The target is a DUF3828 domain-containing protein from Weeksellaceae. Its binding site combines helical and loop segments, with hydrophobic side chains set among several aspartates. The binder is a 116-residue nanobody (VHH). All structures and outcomes here are computed predictions, not laboratory measurements.

Target sequence: MKKFILPVILLSFVTSCNSNNSSSSSTENKVENEVKDSVKPSDVNYNVALDFMNNYVDYIMDTIGKINQDEYNKQNELLTQSFKDRYKFVQDSAYKVEPEVGLDFDPIVDGQDFPDKGFKIKSIDKATGLVTLQGIDWQDFEVILKVVNENNKSLVNGSGIINIPTDKQAKR

Starting binder sequence: QLQLVESGGGLVQAGGSMRLSCAASGSTYADAMGWHRQAPGKQRELVAAIIVDRTNYDDSVKGRFTISRDNTKNTVYLQMNSLKVEDTAVYYCARWNPMKPQQVYWGQGTQVTVSS

Predicted complex (target, then binder):
Amino acid sequence: MKKFILPVILLSFVTSCNSNNSSSSSTENKVENEVKDSVKPSDVNYNVALDFMNNYVDYIMDTIGKINQDEYNKQNELLTQSFKDRYKFVQDSAYKVEPEVGLDFDPIVDGQDFPDKGFKIKSIDKATGLVTLQGIDWQDFEVILKVVNENNKSLVNGSGIINIPTDKQAKR
Amino acid sequence: QLQLVESGGGLVQAGGSMRLSCAASGSTYADAMGWHRQAPGKQRELVAAIIVDRTNYDDSVKGRFTISRDNTKNTVYLQMNSLKVEDTAVYYCARWNPMKPQQVYWGQGTQVTVSS
Repeated sequence: MKKFILPVILLSFVTSCNSNNSSSSSTENKVENEVKDSVKPSDVNYNVALDFMNNYVDYIMDTIGKINQDEYNKQNELLTQSFKDRYKFVQDSAYKVEPEVGLDFDPIVDGQDFPDKGFKIKSIDKATGLVTLQGIDWQDFEVILKVVNENNKSLVNGSGIINIPTDKQAKR
Repeated sequence: QLQLVESGGGLVQAGGSMRLSCAASGSTYADAMGWHRQAPGKQRELVAAIIVDRTNYDDSVKGRFTISRDNTKNTVYLQMNSLKVEDTAVYYCARWNPMKPQQVYWGQGTQVTVSS
């Protein structure tokens, strides 16, 4: 079993195998992949979305000694590298267009304001990994997060407008 | 048009107390206010902040300074007790949106001088 968490190599297997084949050759070893984890596909821990976002609310609410956002993201073990890269790209692109302001909202919360008492889970779509959070004291404020498994860890891959398709983002 | 009007400040002996006030007018932003200070030859540093209903303090003033807010007057206060000569600085009221903390609106500052 792959106890050892090998990152991406297994993903390539799946992809390359696309629509082949049939004959009995499967000689290649298969496709080794994917498989071994008998960690059940349903063992994703969707609570990481809640943990990440409520920690982020605490980060927003703390100003003294607070590290900057890029450093916060780099150190955050609940985030995928794809999230970190996309966040930086979105912010850098926004500052190129509006150097004084960048975005006029927070892309992680997807808002100009936020539920300062934090969030609770409203729903989980296990087929897509999308988690809808809503404000504890602001129930009309919803934000969508995306949870994935990487190397047997459940991680946040998207939040707000980061790595969430536009048609799946919360309505405002 | 956001305006910050500071009052208080002046000369006080070490061990004494002083209260600073900062009234804000014209705001619809998410609500963070605070006090920074700049001592001679030093960079401006955040001393105390109140964001919505949470307060934060720099370690050098914790237990001696208290930030509070009167929402009916849109005013934030800094009560400074047990003042030390090291607290001598220009104190600036600040207001910002916690979702965009790089955009700070500053007051003009008020001098606090603590004599030994």

Residues are numbered sequentially along each chain, not by an antibody scheme. At the start, the binder's CDR2 lies against target Asp58, Met61, Thr63 and Ile64 and reaches Asp116 and Lys117. Its CDR3 meets target Ile60, Tyr95 and loop residues from Val101 to Phe114. Each design is made from, and compared with, the best one so far, called the template.

Carrying R54W, the binder is predicted to attach less firmly. In CDR2, Arg54 forms a salt bridge with target Asp58 and rests against Met61. Tryptophan offers a large surface but no positive charge, and the design has no reliable bound pose, plausibly because the charge pair is lost. The starting binder remains the template.

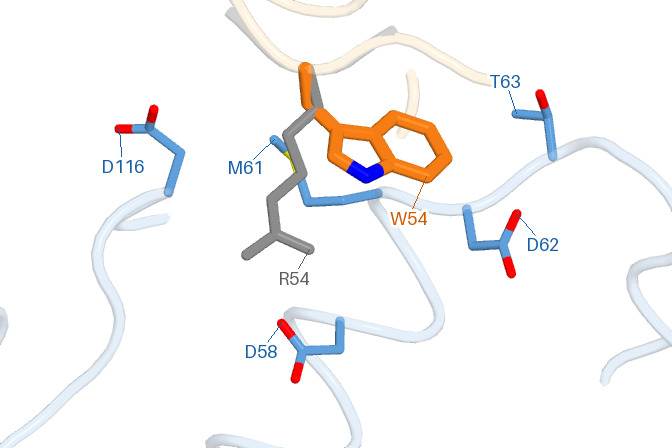
R54W overlaid on the template's pose near target Asp58 and Met61, with the old side chain gray, the new one orange and target residues blue. In every panel, a dashed line is a polar contact in that particular model; only those that persist from model to model count as bonds in the text.

Against the template, I51V with K100G is computed to be worse. Ile51 in CDR2 contacts target Met61 and Thr63, while Lys100 in CDR3 hydrogen-bonds to the backbone of target Val101 and Leu103. Both substitutions remove side-chain atoms, and the binder's placement becomes uncertain, but this design cannot separate their effects.

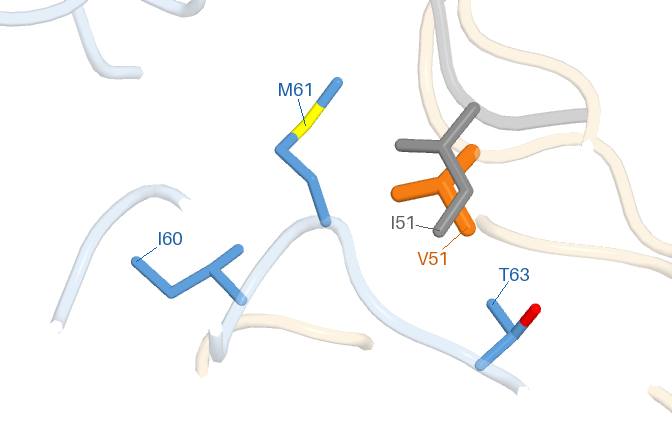
I51V beside target Ile60, Met61 and Thr63.

M33Q makes predicted binding weaker. Met33 in CDR1 has no persistent contact with the target, so the contacts do not explain why the glutamine design fails to dock convincingly. The methionine may support the nanobody's own structure.

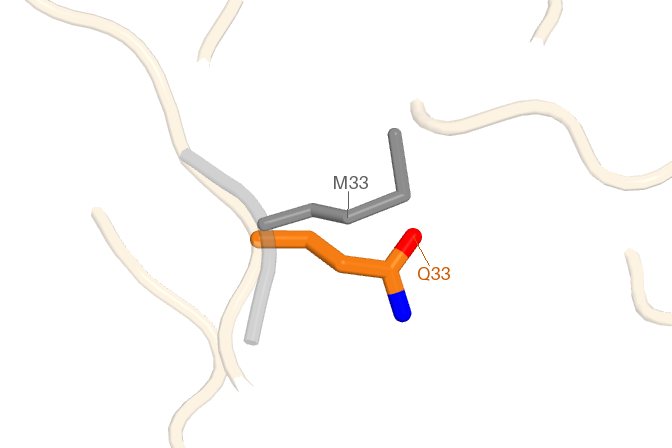
M33Q overlaid on the template's pose, with no target residue close enough to be drawn.

With A30T, the binder is expected to attach more firmly. Ala30 in CDR1 makes no lasting contact, whereas threonine hydrogen-bonds to target Asp113 and lies against both Asp113 and Phe114. Its hydroxyl and methyl groups appear well matched to a carboxylate beside an aromatic ring. Binder Asn56 also gains a hydrogen bond to target Thr63, and binder Pro98 a contact with target Ile60. A30T is carried forward.

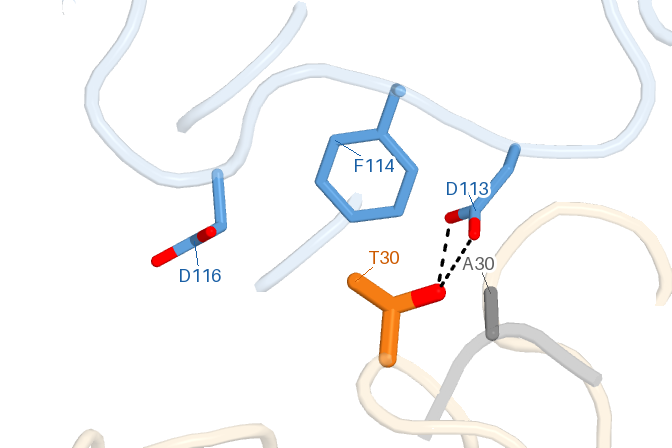
A30T near target Asp113 and Phe114, with the previous binder overlaid on the new pose.

Relative to this new template, Y29E with V52I is predicted to be far worse. Tyr29 in CDR1 hydrogen-bonds to target Asp116, which Val52 in CDR2 also touches, and no dependable pose survives their replacement. Glutamate may be repelled by the aspartate, or the larger isoleucine may crowd it.

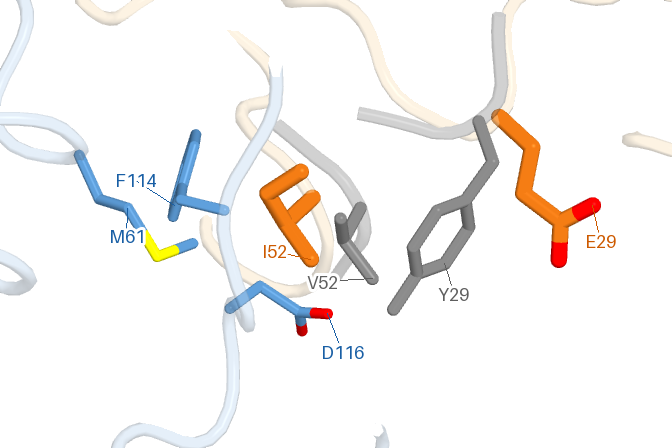
Y29E and V52I overlaid on the template's pose near target Met61, Phe114 and Asp116.

Together, M99L and K100L make modelled binding stronger. In CDR3, Leu99 keeps the methionine's contacts with target Ile60, Asp106, Gln112, Asp113 and Phe114 and adds Val109. Binder Leu100 trades the lysine's hydrogen bonds to the target backbone for packing against target Asp104 and Phe105, and binder Gln103 now meets target Val101.

Better nonpolar packing seems to outweigh the losses, which include the contacts of binder Thr30 and Pro98 with target Asp113 and Ile60, although Thr30 keeps its hydrogen bond. Binder Asn56 also loses its bond to target Thr63. Neither leucine can be credited alone, and both enter the template.

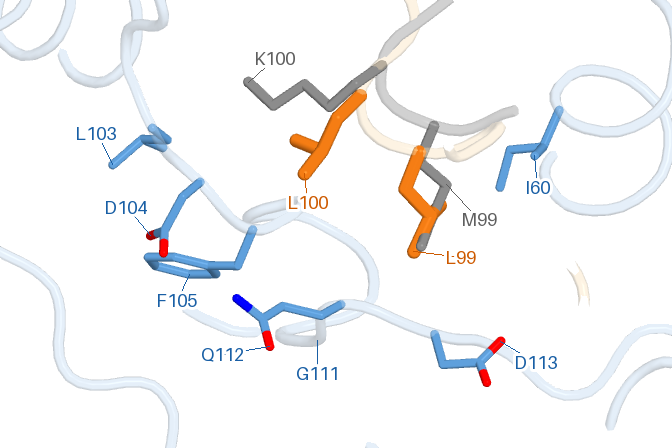
M99L and K100L among target Ile60, Leu103, Asp104, Phe105, Gln112 and Asp113.

Carrying R54Y and L99D, the binder is predicted to attach far less firmly. Tyrosine cannot reproduce the salt bridge from binder Arg54 to target Asp58. Aspartate at binder position 99 brings a negative charge to a pocket lined by hydrophobic and acidic target residues. Either mismatch could explain the lack of a well-defined complex.

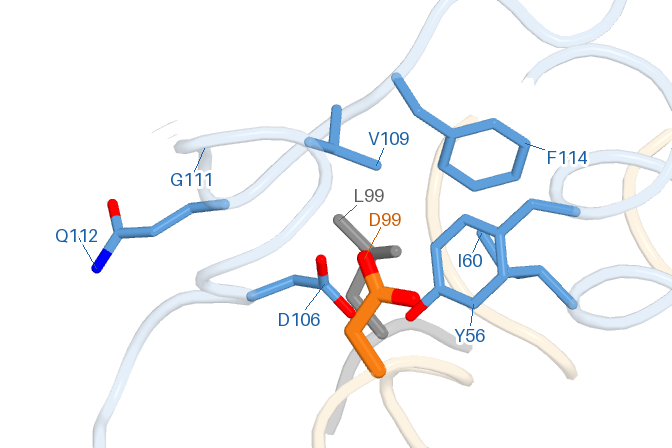
L99D overlaid on the template's pose near target Ile60, Asp106, Val109 and Phe114.

Compared with the template, Q103K is computed to be better. Gln103 in CDR3 rests on target Val101, which the lysine only grazes. Elsewhere, binder Thr30 and Ala49 gain packing against target Phe114 and Thr63, respectively, while binder Asn56 loses its hydrogen bond to the backbone of target Met61. The local contact does not explain the gain, though a positive charge may suit this acidic surface. Q103K joins the template.

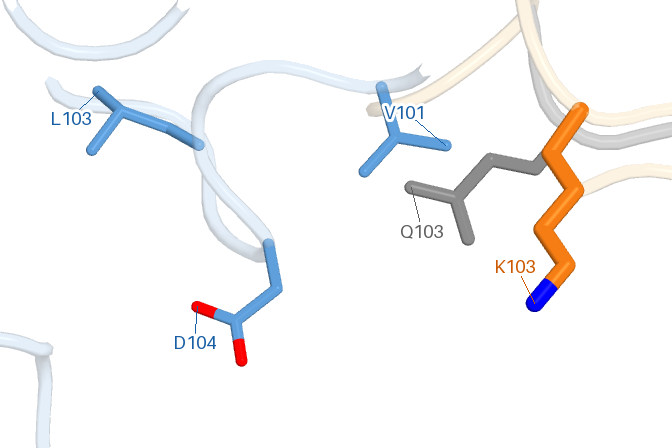
Q103K beside target Val101, Leu103 and Asp104.

A49Y makes predicted binding far weaker. Ala49 in CDR2 fits against target Thr63, but with tyrosine the binder shifts and the new side chain merely brushes target Met61. Binder Ile51 also leaves target Thr63, and binder Arg54 loses its hydrogen bond to the backbone of target Asp58. There is probably too little room for a ring.

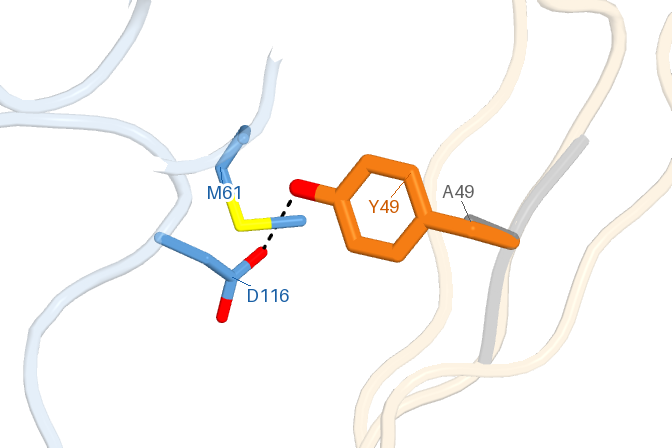
A49Y near target Met61 and Asp116, with the previous binder overlaid on the new pose.

With Y29F and T30M, the binder is expected to hold the target less firmly. In this template, binder Tyr29 only skims target Asp116, while binder Thr30 bonds to target Asp113 and touches Phe114. Both substitutions remove a hydroxyl from CDR1, and neither new residue keeps a stable contact. The binder moves, and its Ala49 parts from target Thr63.

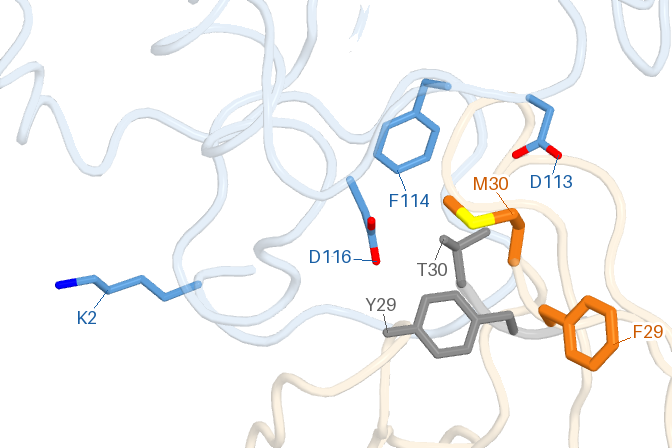
Y29F and T30M near target Asp113, Phe114 and Asp116.

Against the template, I51V alone is predicted to be about equivalent. The shorter CDR2 side chain keeps its contact with target Met61 and gives up Thr63, apparently at little cost. This hints that K100G drove the earlier paired loss, although the template has changed since then. Ile51 is retained.

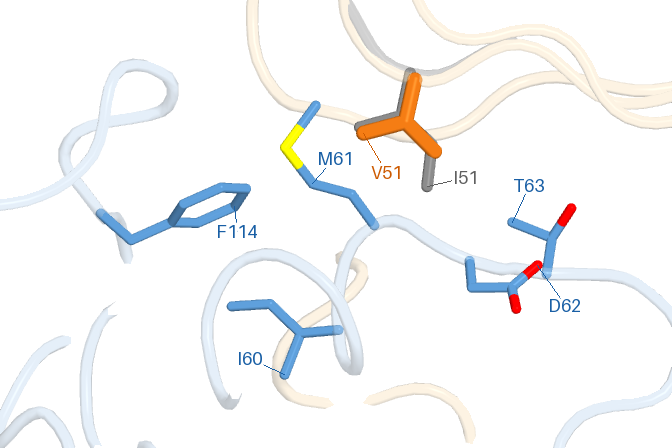
I51V beside target Ile60, Met61, Thr63 and Phe114.

R54T makes computed binding much weaker. Binder Arg54 now engages target Asp58 through both a salt bridge and a backbone hydrogen bond, while lying along Met61. Threonine is short and neutral, and no credible pose emerges. Taken with the tryptophan result, this suggests that the position needs arginine's combination of charge and reach.

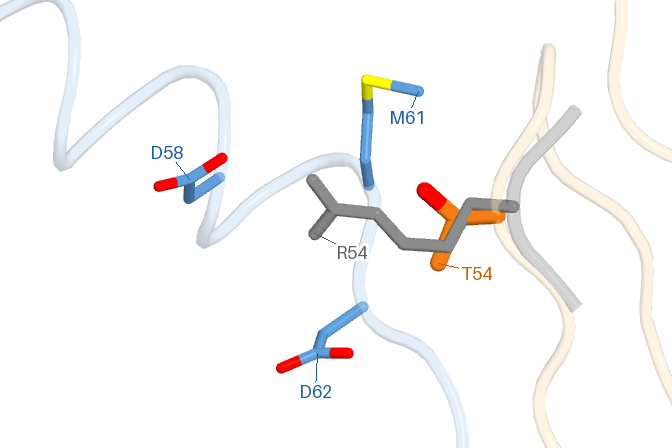
R54T overlaid on the template's pose near target Asp58, Met61 and Asp62.

Carrying A49N and V52Y, the binder is predicted to attach much less firmly. In CDR2, Ala49 touches target Thr63, and Val52 touches target Met61 and Asp116. Neither larger replacement holds a contact, and the pose changes, separating binder Thr30 from target Asp113 and Phe114, and binder Ile51 from target Thr63. Crowding at either position is a plausible cause.

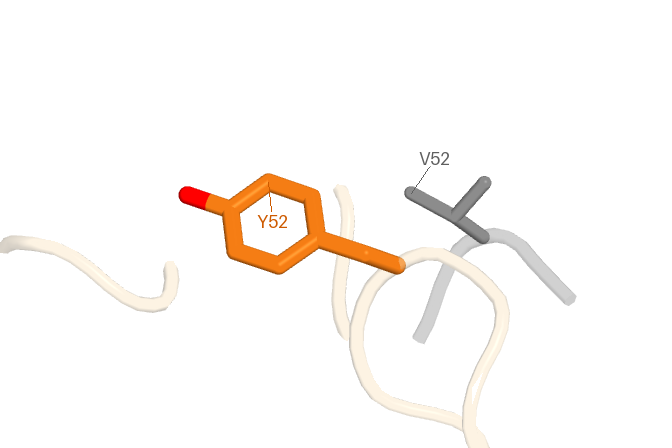
V52Y with the previous binder overlaid on the new pose and no target residue close enough to be drawn.

Relative to the template, N97S with P98F is modelled as far worse. In CDR3, Asn97 hydrogen-bonds to the backbone of target Gln112, and Pro98 sits against target Phe114. The altered binder cannot be placed with confidence. Serine may be too short for the bond, while exchanging proline for phenylalanine adds bulk and relaxes a constraint on the loop.

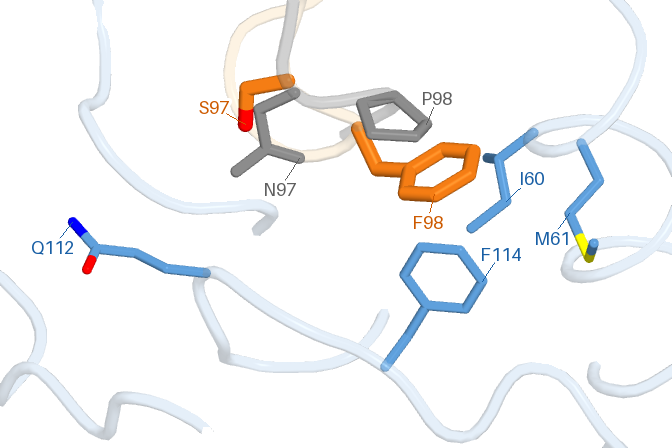
N97S and P98F overlaid on the template's pose near target Ile60, Gln112 and Phe114.

T30M combined with L100Y makes predicted binding far weaker. Methionine lacks the hydroxyl that binder Thr30 offers target Asp113, and tyrosine puts a larger, rigid group where binder Leu100 meets target Asp104 and Phe105. No reliable pose remains. Both designs containing T30M fall behind, but neither isolates it.

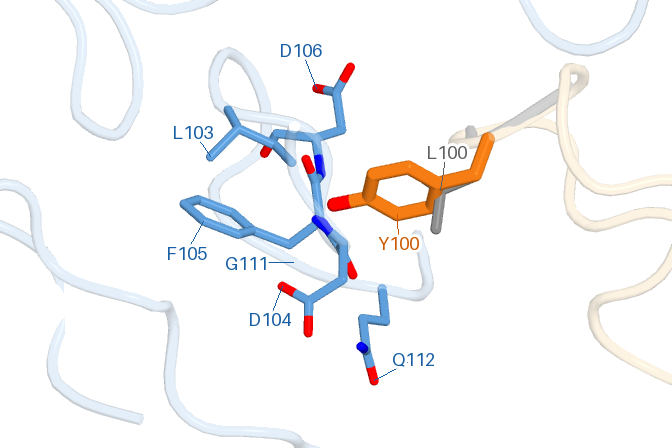
L100Y overlaid on the template's pose near target Asp104, Phe105 and Asp106.

With L99F, the binder is expected to attach far less firmly. Phenylalanine touches the same target residues as leucine, so its own contacts do not explain the drop. However, binder Ala49, Pro98 and Leu100 lose target Thr63, Phe114 and Phe105, respectively. The ring may fit the pocket only by displacing other parts of the binder, a cost that a regained hydrogen bond from binder Tyr29 to target Asp116 does not offset.

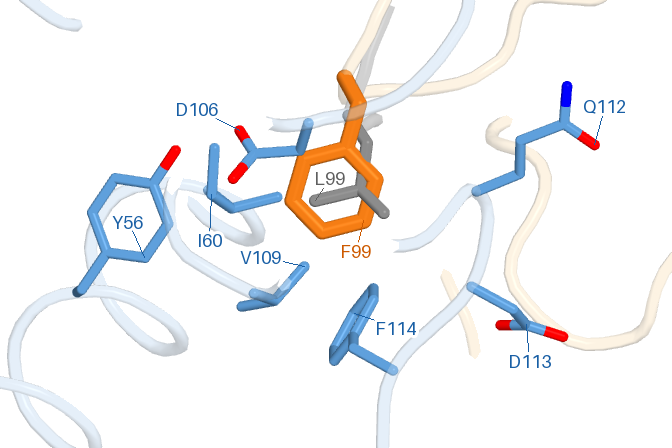
L99F among target Ile60, Asp106, Val109, Gln112, Asp113 and Phe114.

Compared with the template, V52G with L100G is computed to be far worse. Binder Gly52 loses target Met61 and scarcely reaches Asp116, while binder Gly100 no longer holds target Asp104 or Phe105. Other contacts rearrange, with gains at binder Asn56 and Pro98 and losses at Thr30, Ala49 and Arg54. The glycines remove nonpolar surface and probably loosen both CDR2 and CDR3.

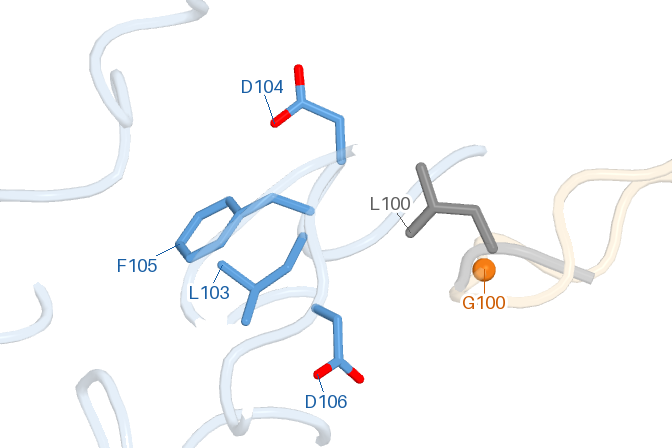
L100G beside target Leu103, Asp104, Phe105 and Asp106.

N97V makes modelled binding far weaker. The valine side chain cannot donate the hydrogen bond that binder Asn97 makes to the backbone of target Gln112, and it keeps only a glancing contact there. The binder shifts: its Ala49 and Ile51 leave target Thr63, and its Arg54 gains a salt bridge to target Asp62 but loses the bond to the Asp58 backbone. The asparagine probably helps hold CDR3 in register.

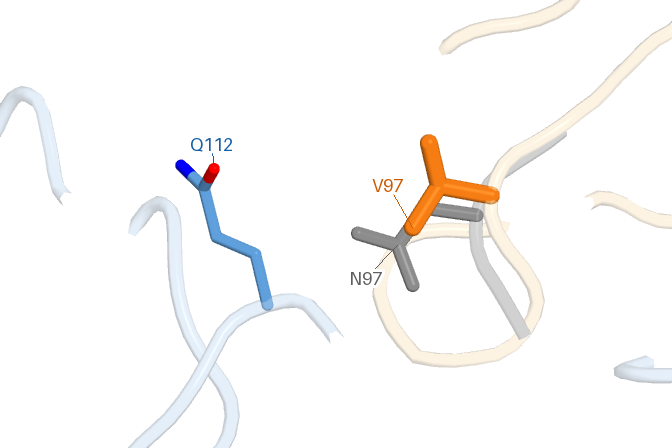
N97V beside target Gln112.

The best design overall carries A30T, M99L, K100L and Q103K. It is predicted to bind far better than the starting binder, and its interface is modelled with confidence.

Final binder sequence: QLQLVESGGGLVQAGGSMRLSCAASGSTYTDAMGWHRQAPGKQRELVAAIIVDRTNYDDSVKGRFTISRDNTKNTVYLQMNSLKVEDTAVYYCARWNPLLPQKVYWGQGTQVTVSS

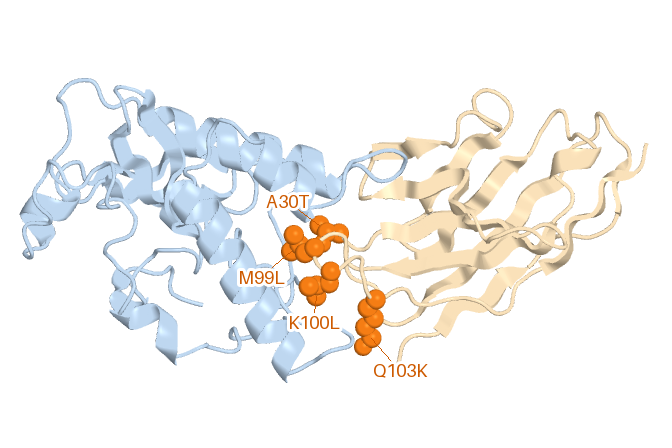
The final complex, with the target pale blue, the binder pale orange and the side chains that differ from the start as orange spheres.

For this target, the predictions favor a binder that combines aliphatic packing with well-placed polar anchors. In CDR3, they favor leucine at 99 for the pocket around target Ile60, Val109 and Phe114, together with leucine at 100 against target Asp104 and Phe105. The preferred anchors are binder Arg54 for target Asp58, binder Thr30 for target Asp113, and binder Asn97 for the backbone of target Gln112. Lysine is favored over glutamine at binder position 103, for less certain reasons. In CDR2, compact nonpolar residues at 49 and 52 appear to suit the surface around target Met61 and Thr63, and position 51 accepts isoleucine or valine.

The predictions disfavor aromatic bulk at binder positions 49 and 99, neutral replacements for Arg54, loss of the hydrogen bond at 97, and glutamine in place of Met33. Paired substitutions also argue, less conclusively, against acidic residues at 29 or 99, glycine or tyrosine at 52 or 100, and phenylalanine in place of Pro98.